The surface in question is an exposed helix and its flanking loops on CopZ, a small bacterial copper chaperone. It is rich in acidic side chains, with a few hydroxyl and hydrocarbon groups among them, and the binder covering it is an antibody Fv. All structures and outcomes here are computed, and none has been measured in an experiment.

Target sequence: MAVATIEVQGMTCQGCVKSVTKALQAVDGVTSTDVSLEKNQATVTYEEGKTTVSDLKLAIEDAGYDVA

Starting antibody: VH: QVQLLESGGKLVKPGGSLRLSCAASGFTIIDYAMIWIRQAPGKGLEWISYIRRKSGKIIYADSLMGRFTISRDNAKNSLYLQMNSLRTEDTAVYYCARHNRIINLKGSSDPYGMHWGQGTLVTVSS VL: DIVMTQSPLSLPVTPGEPASISCRSSQSLQDEDGINFLEWYLQKPGQSPQLLIYLASKRASGVPDRFSGSGSGTDFTLKISRVEAEDAGVYYCMQFNSSSLTFGGGTKVEIK

Modelled complex:
């Protein structure tokens, strides 16, 4: 298990938080997500070997948000 | 069976416009990055644009300077390239492609990487 | 923009001999987990390109064991241990990230 903290730009409401959460939870190997509007970040616990930080960032971008 | 079938390539005069189509079958295009790539005769591969999976955010190659527009129609499972202000250097075979970059060890048998169509020839000449 | 530089541009090879193709990127293709996002494609004469190698070193399904990829960061190599006649064509390296997709200039492998 590993933890990634990803800066997420462009979240302005709880609807944005739900979209990012849904996108991350759809990635195989993600075990928990905590998306914070106030911190502009997503904290993701994931299984190494099933996914990577790059896949998590891509999932957020596929939902329509930029990452740092 | 995954298939991408480009159409619409033909001879066009400089300054003209042309719309290319790519019909996808065997998969749903919203689930993949969808890409246009071209290859001038005797030259290398040059990407034009892609649409990210799901959200549909569009990224263009800098060199095209706003003359080309990519779009998708999810209901028709099709990708399009609108080309305007065509120049002779736009003469190329145009490929439609899909790309899967998500590393997924469970629940998916989708191959990683790009799957290409057969291409359609656009000739821009007086 | 990431620039992908291949060498050599042309590679004549005797059947049965090894071949080696270099690809260099202007920026690292390695992520925080040490994964290298580089792909190799072969375009045989008259055909669309086909995937050979993904994630720098993994062979695509159906690709013979004589093809191998290696490297990390900015320097990558495709090797063919014993070139066969059907290996003729143009080899391209490619990177694909969230903001761009770039091909190398290609390496033409010719069978002598």

Heavy and light chain residues carry the prefixes H: and L:, while target residues have none. Numbering runs sequentially along each chain, without an antibody numbering scheme. Each design is built on and compared with the best so far, called the parent.

What does H:I102N/L:D33M do?

Prediction: The design ranks lower. In the parent, H:Ile102 in CDR-H3 rests against Leu58, while L:Asp33 in CDR-L1 hydrogen-bonds to Tyr46 and the Val53 backbone. Asparagine is less suited to a leucine neighbour, and methionine is a poor hydrogen-bond partner. Either could matter, but the variant cannot be placed reliably.

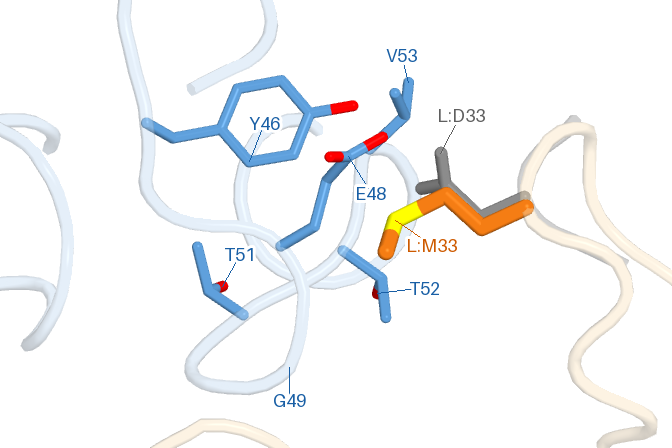
L:D33M overlaid on the parent's pose near Tyr46, Thr52 and Val53, with the old side chain gray, the new one orange and target residues blue. In every panel, a dashed line is a polar contact in that particular model; a bond that most other predictions lack is treated as absent in the text.

How does H:K57R/L:D33S compare?

Prediction: The ranking is essentially unchanged, and the parent stays. Arginine keeps the CDR-H2 salt bridge to Asp66, while serine gives up the aspartate's hydrogen bonds. Elsewhere, H:Arg52 gains a salt bridge to Glu61 and H:Lys106 a backbone hydrogen bond to Ala26, so gains and losses may cancel.

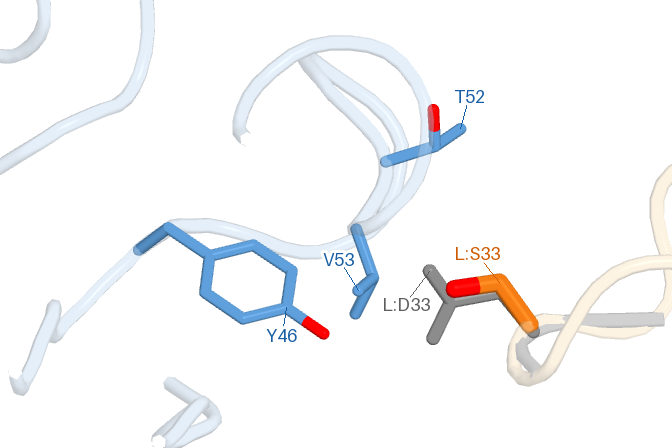
L:D33S beside Tyr46, Thr52 and Val53.

What about H:N104L/L:D33N?

Prediction: The pair is predicted to impair binding. H:Asn104 only grazes Asp28 and Lys50 in the parent, and leucine puts hydrocarbon near these charged residues. L:D33N keeps roughly the same shape but removes a charge. With no dependable pose, the cause remains open.

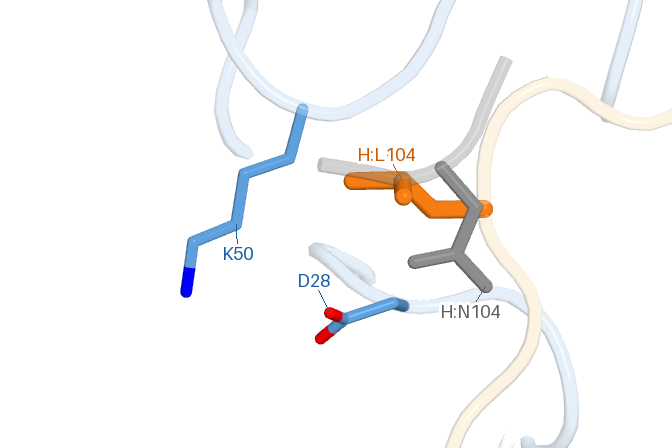
H:N104L with Asp28 and Lys50.

What happens with H:R53Y/H:R101A?

Prediction: The predicted effect is negative. H:Arg53 in CDR-H2 forms a salt bridge with Asp62, whereas H:Arg101 in CDR-H3 only brushes Ser54, Asp55 and Leu58. The variant's pose is uncertain, but removing two positive charges opposite an acidic helix is a plausible cost.

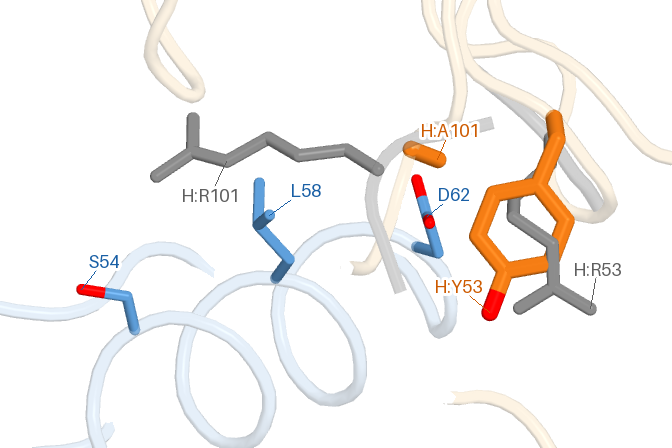
H:R53Y and H:R101A with Ser54, Leu58 and Asp62.

What is the effect of L:F37L?

Prediction: This substitution is expected to reduce affinity. The ring of L:Phe37 in CDR-L1 lies against Ser54. Leucine is also hydrophobic but is smaller and not flat, so shape may matter here, although no reliable pose is available to show it.

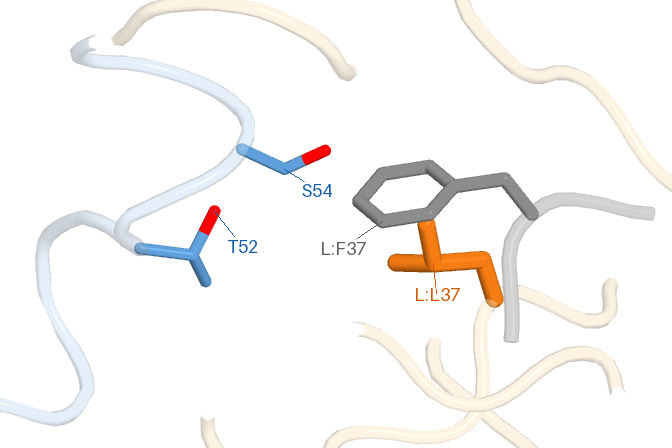
L:F37L near Thr52 and Ser54.

Where does H:S55A rank?

Prediction: It ranks far higher and becomes the parent. This CDR-H2 residue makes a backbone-to-backbone hydrogen bond with Asp62 both before and after. The differences lie elsewhere: H:Arg52 gains a salt bridge to Glu61, H:Arg101 gains one to Asp55, and H:Ile102 reaches Ala59, while L:Ser98 loses its hydrogen bond to Glu61. Removing the hydroxyl may let the loops settle more favorably.

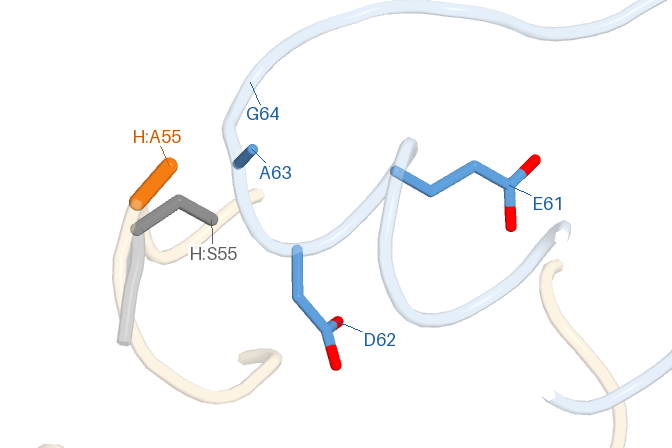
H:S55A beside Glu61, Asp62, Ala63 and Gly64.

How does H:A55G/H:N104G fare?

Prediction: It is predicted to destabilize the complex greatly. Both glycines keep their backbone hydrogen bonds, to Asp62 and Asp28 respectively, but the bond that H:Asn104 makes to the Lys50 backbone in this parent disappears. Glycine also makes loops more flexible, which could raise the cost of ordering them on the target.

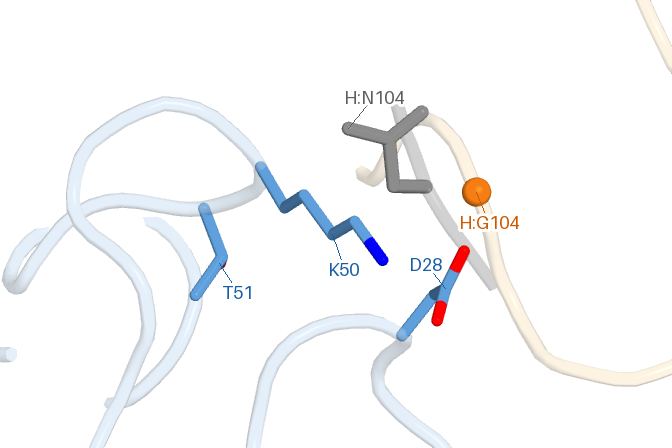
H:N104G with Asp28, Lys50 and Thr51.

What follows from H:I102Q?

Prediction: The design ranks lower. Isoleucine nestles against Asp55, Leu58 and Ala59, whereas glutamine finds no lasting contact. The salt bridge from H:Arg101 to Asp55 also goes, and L:Asp33 ends up near the like-charged Glu48. In this pose, the branched hydrocarbon seems to help seat CDR-H3.

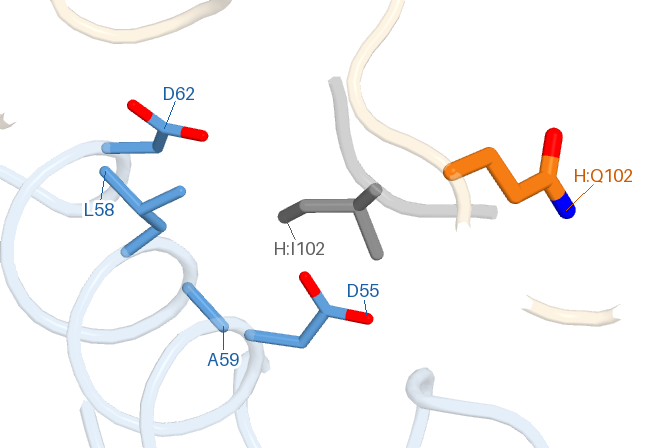
H:I102Q with Asp55, Leu58, Ala59 and Asp62.

What comes of H:R53K/L:F37I?

Prediction: The predicted effect is strongly negative. Lysine preserves the packing and salt bridge with Asp62, but isoleucine hardly reaches Ser54. The lost ring contact is the visible change and echoes L:F37L, though the lysine may contribute too.

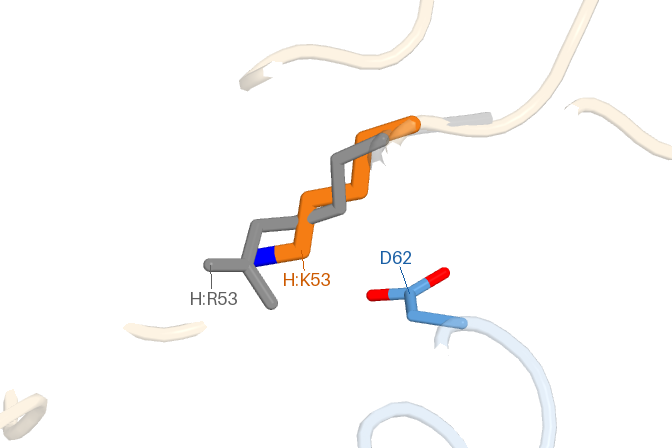
H:R53K next to Asp62.

And H:R52Y/L:D31T?

Prediction: These substitutions are predicted to impair binding. Tyrosine in CDR-H2 still leans on Glu61 but cannot form the arginine's salt bridge. Threonine in CDR-L1 keeps a hydrogen bond to Ser54 and loses the one to Thr52. L:Asp33 trades Tyr46 for Ser54, and H:Arg101 loses its bridge to Asp55, so weaker charge pairing may be part of the cost.

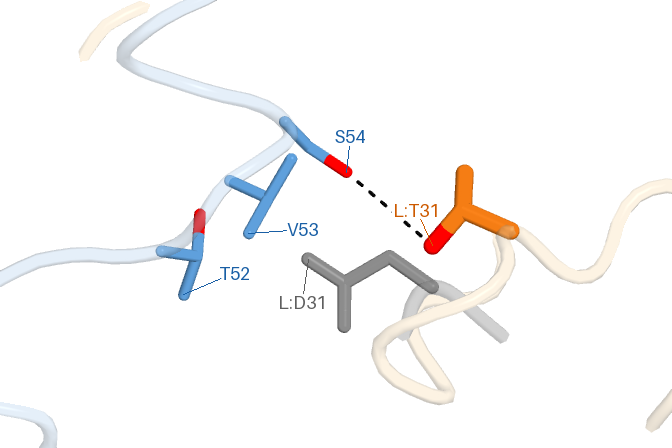
L:D31T with Thr52, Val53 and Ser54.

What does H:R53Y/L:S98D bring?

Prediction: It ranks far lower. Tyrosine removes the charge that pairs with Asp62, while aspartate adds a negative charge in CDR-L3, where serine sits loosely by Leu58 and Glu61. Both look like poor matches to an acidic surface, but that is an inference without a trustworthy pose.

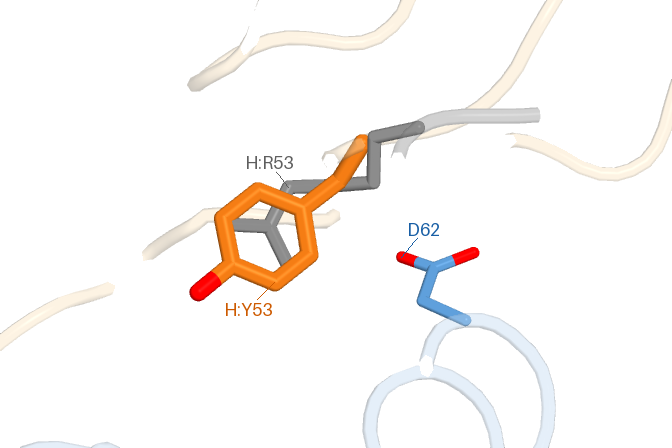
H:R53Y next to Asp62.

How about H:R53N/H:K54H?

Prediction: The pair is expected to reduce affinity sharply. Both parent residues lie against Asp62, with the arginine forming a salt bridge. Their replacements are shorter and largely uncharged, which probably suits the aspartate less well. The model cannot settle on a pose for this variant.

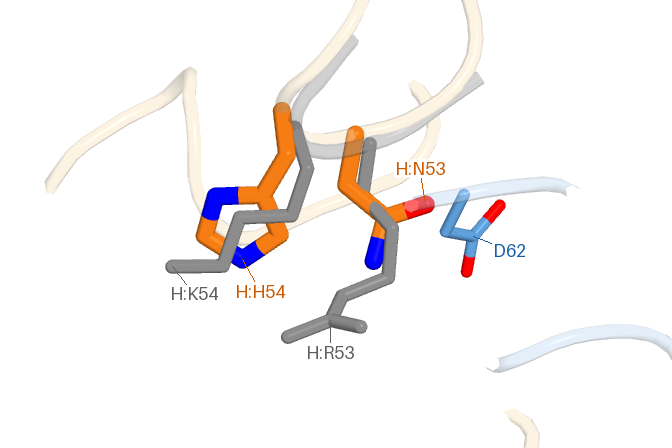
H:R53N and H:K54H overlaid on the parent's pose at Asp62.

What changes with H:A33Y/H:I102R?

Prediction: The design is predicted to stabilize the complex, and both substitutions are carried forward. H:Ala33 in CDR-H1 has no steady contact, whereas tyrosine reaches Glu61 with a hydrogen bond. H:Arg102 only skims Asp55 and Leu58.

The pose also shifts. H:Arg52 moves its salt bridge from Glu61 to Asp66, H:Arg53 meets Leu58, and H:Lys57 packs against Asp66, while H:Arg101 loses its contacts with Asp55 and Leu58. The isoleucine's packing thus appears dispensable in this arrangement, though neither substitution can take the credit alone.

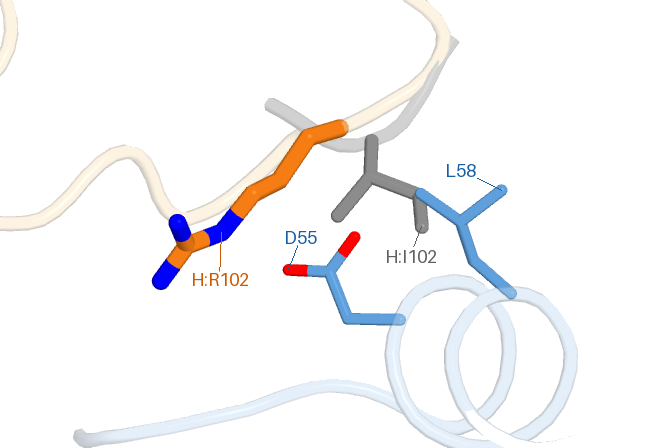
H:I102R near Asp55 and Leu58, with the previous binder overlaid on the new pose.

What is the result of L:D33Y?

Prediction: A large drop in affinity is expected. Tyrosine still touches Val53 but loses the hydrogen bonds to Tyr46 and the Val53 backbone. Its neighbours L:Glu32 and L:Ile35 lose their packing on Val53 and Thr52. Since the earlier serine design gives up the same bonds without an overall penalty, bulk may be part of the problem.

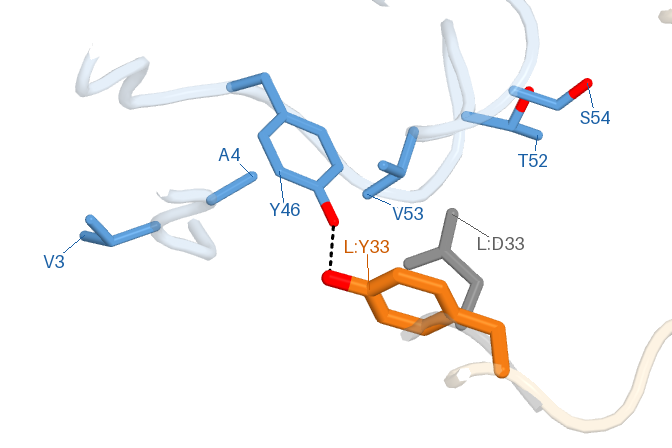
L:D33Y among Tyr46, Thr52, Val53 and Ser54.

How does H:R53G perform?

Prediction: It is predicted to destabilize the complex. Glycine loses the arginine's packing on Leu58 and Asp62 along with the salt bridge. H:Lys54 and H:Ala55 also let go of Asp62, and H:Arg52 loses its bridge to Asp66. H:Arg102 picks up a salt bridge to Asp62, apparently without making up the difference. This single substitution suggests that H:Arg53 helps anchor all of CDR-H2.

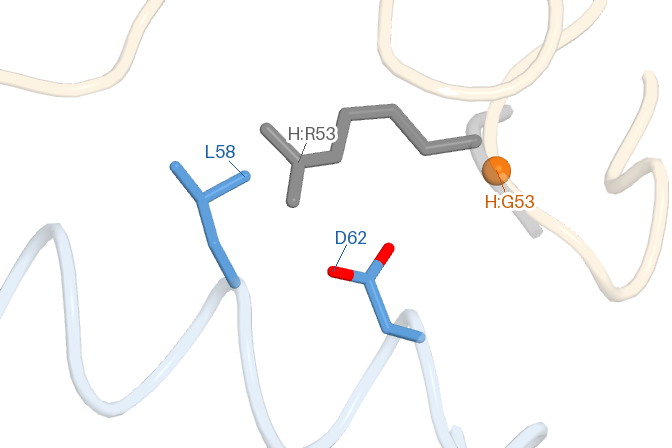
H:R53G with Leu58 and Asp62.

What happens with L:I35Y/L:S98R?

Prediction: The pair is predicted to improve binding and becomes the parent. Tyrosine in CDR-L1 rests on Thr52, as isoleucine does. L:Ser98 offers a hydrogen bond to Glu61 in the preceding parent, whereas arginine forms a salt bridge with it, lies along Lys57 and Val67, and hydrogen-bonds to the side chain and backbone of Ser54. H:Tyr33 also gains Leu58, and H:Arg52 regains its bridge to Glu61. The arginine's reach and charge offer a likely explanation, but the tyrosine's share is unknown.

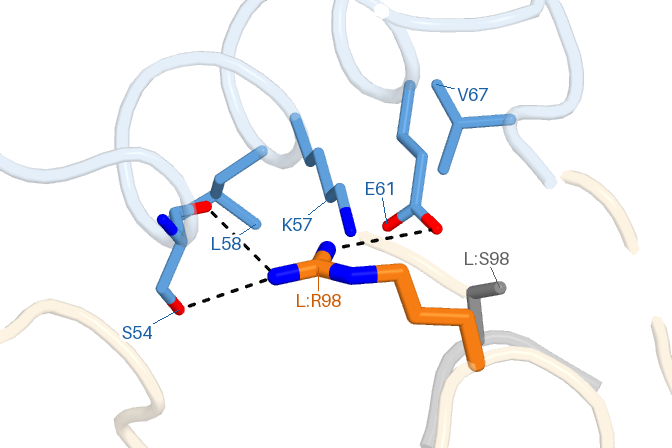
L:S98R with Ser54, Lys57, Leu58, Glu61 and Val67.

Where does L:F37Y/L:R98G land?

Prediction: It ranks lower. Tyrosine replaces the phenylalanine's packing on Ser54 with a hydrogen bond, while glycine gives up the arginine's network and scarcely touches Glu61. That loss is the likelier cause, although the two effects are not separated.

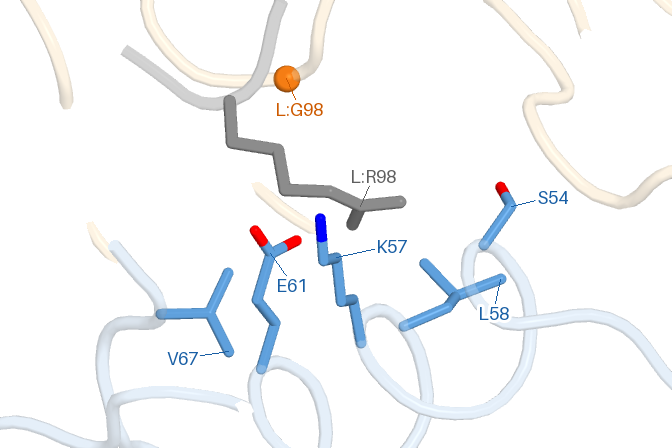
L:R98G with Ser54, Lys57, Leu58, Glu61 and Val67.

The best design overall carries H:A33Y/H:S55A/H:I102R/L:I35Y/L:S98R. It ranks far above the starting antibody, and its interface is modelled with confidence.

Final antibody: VH: QVQLLESGGKLVKPGGSLRLSCAASGFTIIDYYMIWIRQAPGKGLEWISYIRRKAGKIIYADSLMGRFTISRDNAKNSLYLQMNSLRTEDTAVYYCARHNRRINLKGSSDPYGMHWGQGTLVTVSS VL: DIVMTQSPLSLPVTPGEPASISCRSSQSLQDEDGYNFLEWYLQKPGQSPQLLIYLASKRASGVPDRFSGSGSGTDFTLKISRVEAEDAGVYYCMQFNRSSLTFGGGTKVEIK

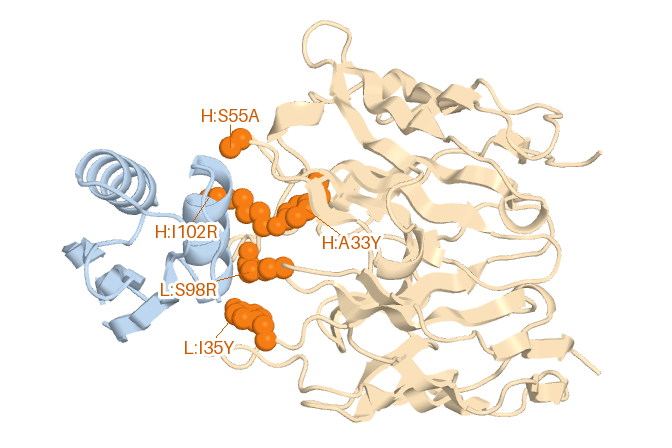
The final complex, with the target pale blue, the binder pale orange and side chains that differ from the start as orange spheres.

Above all, the predictions favor long, positively charged side chains facing the target's acidic residues: H:Arg53 at Asp62, H:Arg52 at Glu61 and Asp66, H:Lys57 at Asp66, and L:Arg98 at Glu61. Beside them, they favor a small alanine at H:55, whose backbone bonds to Asp62, and a tyrosine at H:33 that spans Leu58 and Glu61.

Toward the start of the helix, the favored arrangement has aromatic rings at L:35 and L:37 against Thr52 and Ser54, with H:Leu105 covering the loop from Gly49 to Thr52. Acidic side chains have a place here too: L:Glu32 pairs with the target's Lys57, and a compact L:Asp33 bonds to Tyr46 and the Val53 backbone.

The single substitutions argue against bulky tyrosine at L:33, leucine at L:37, glutamine at H:102 and stripping the side chain from H:53. Less directly, the paired ones caution against an acid at L:98, glycines in the contacting loops, and giving up positive charge opposite the acidic helix.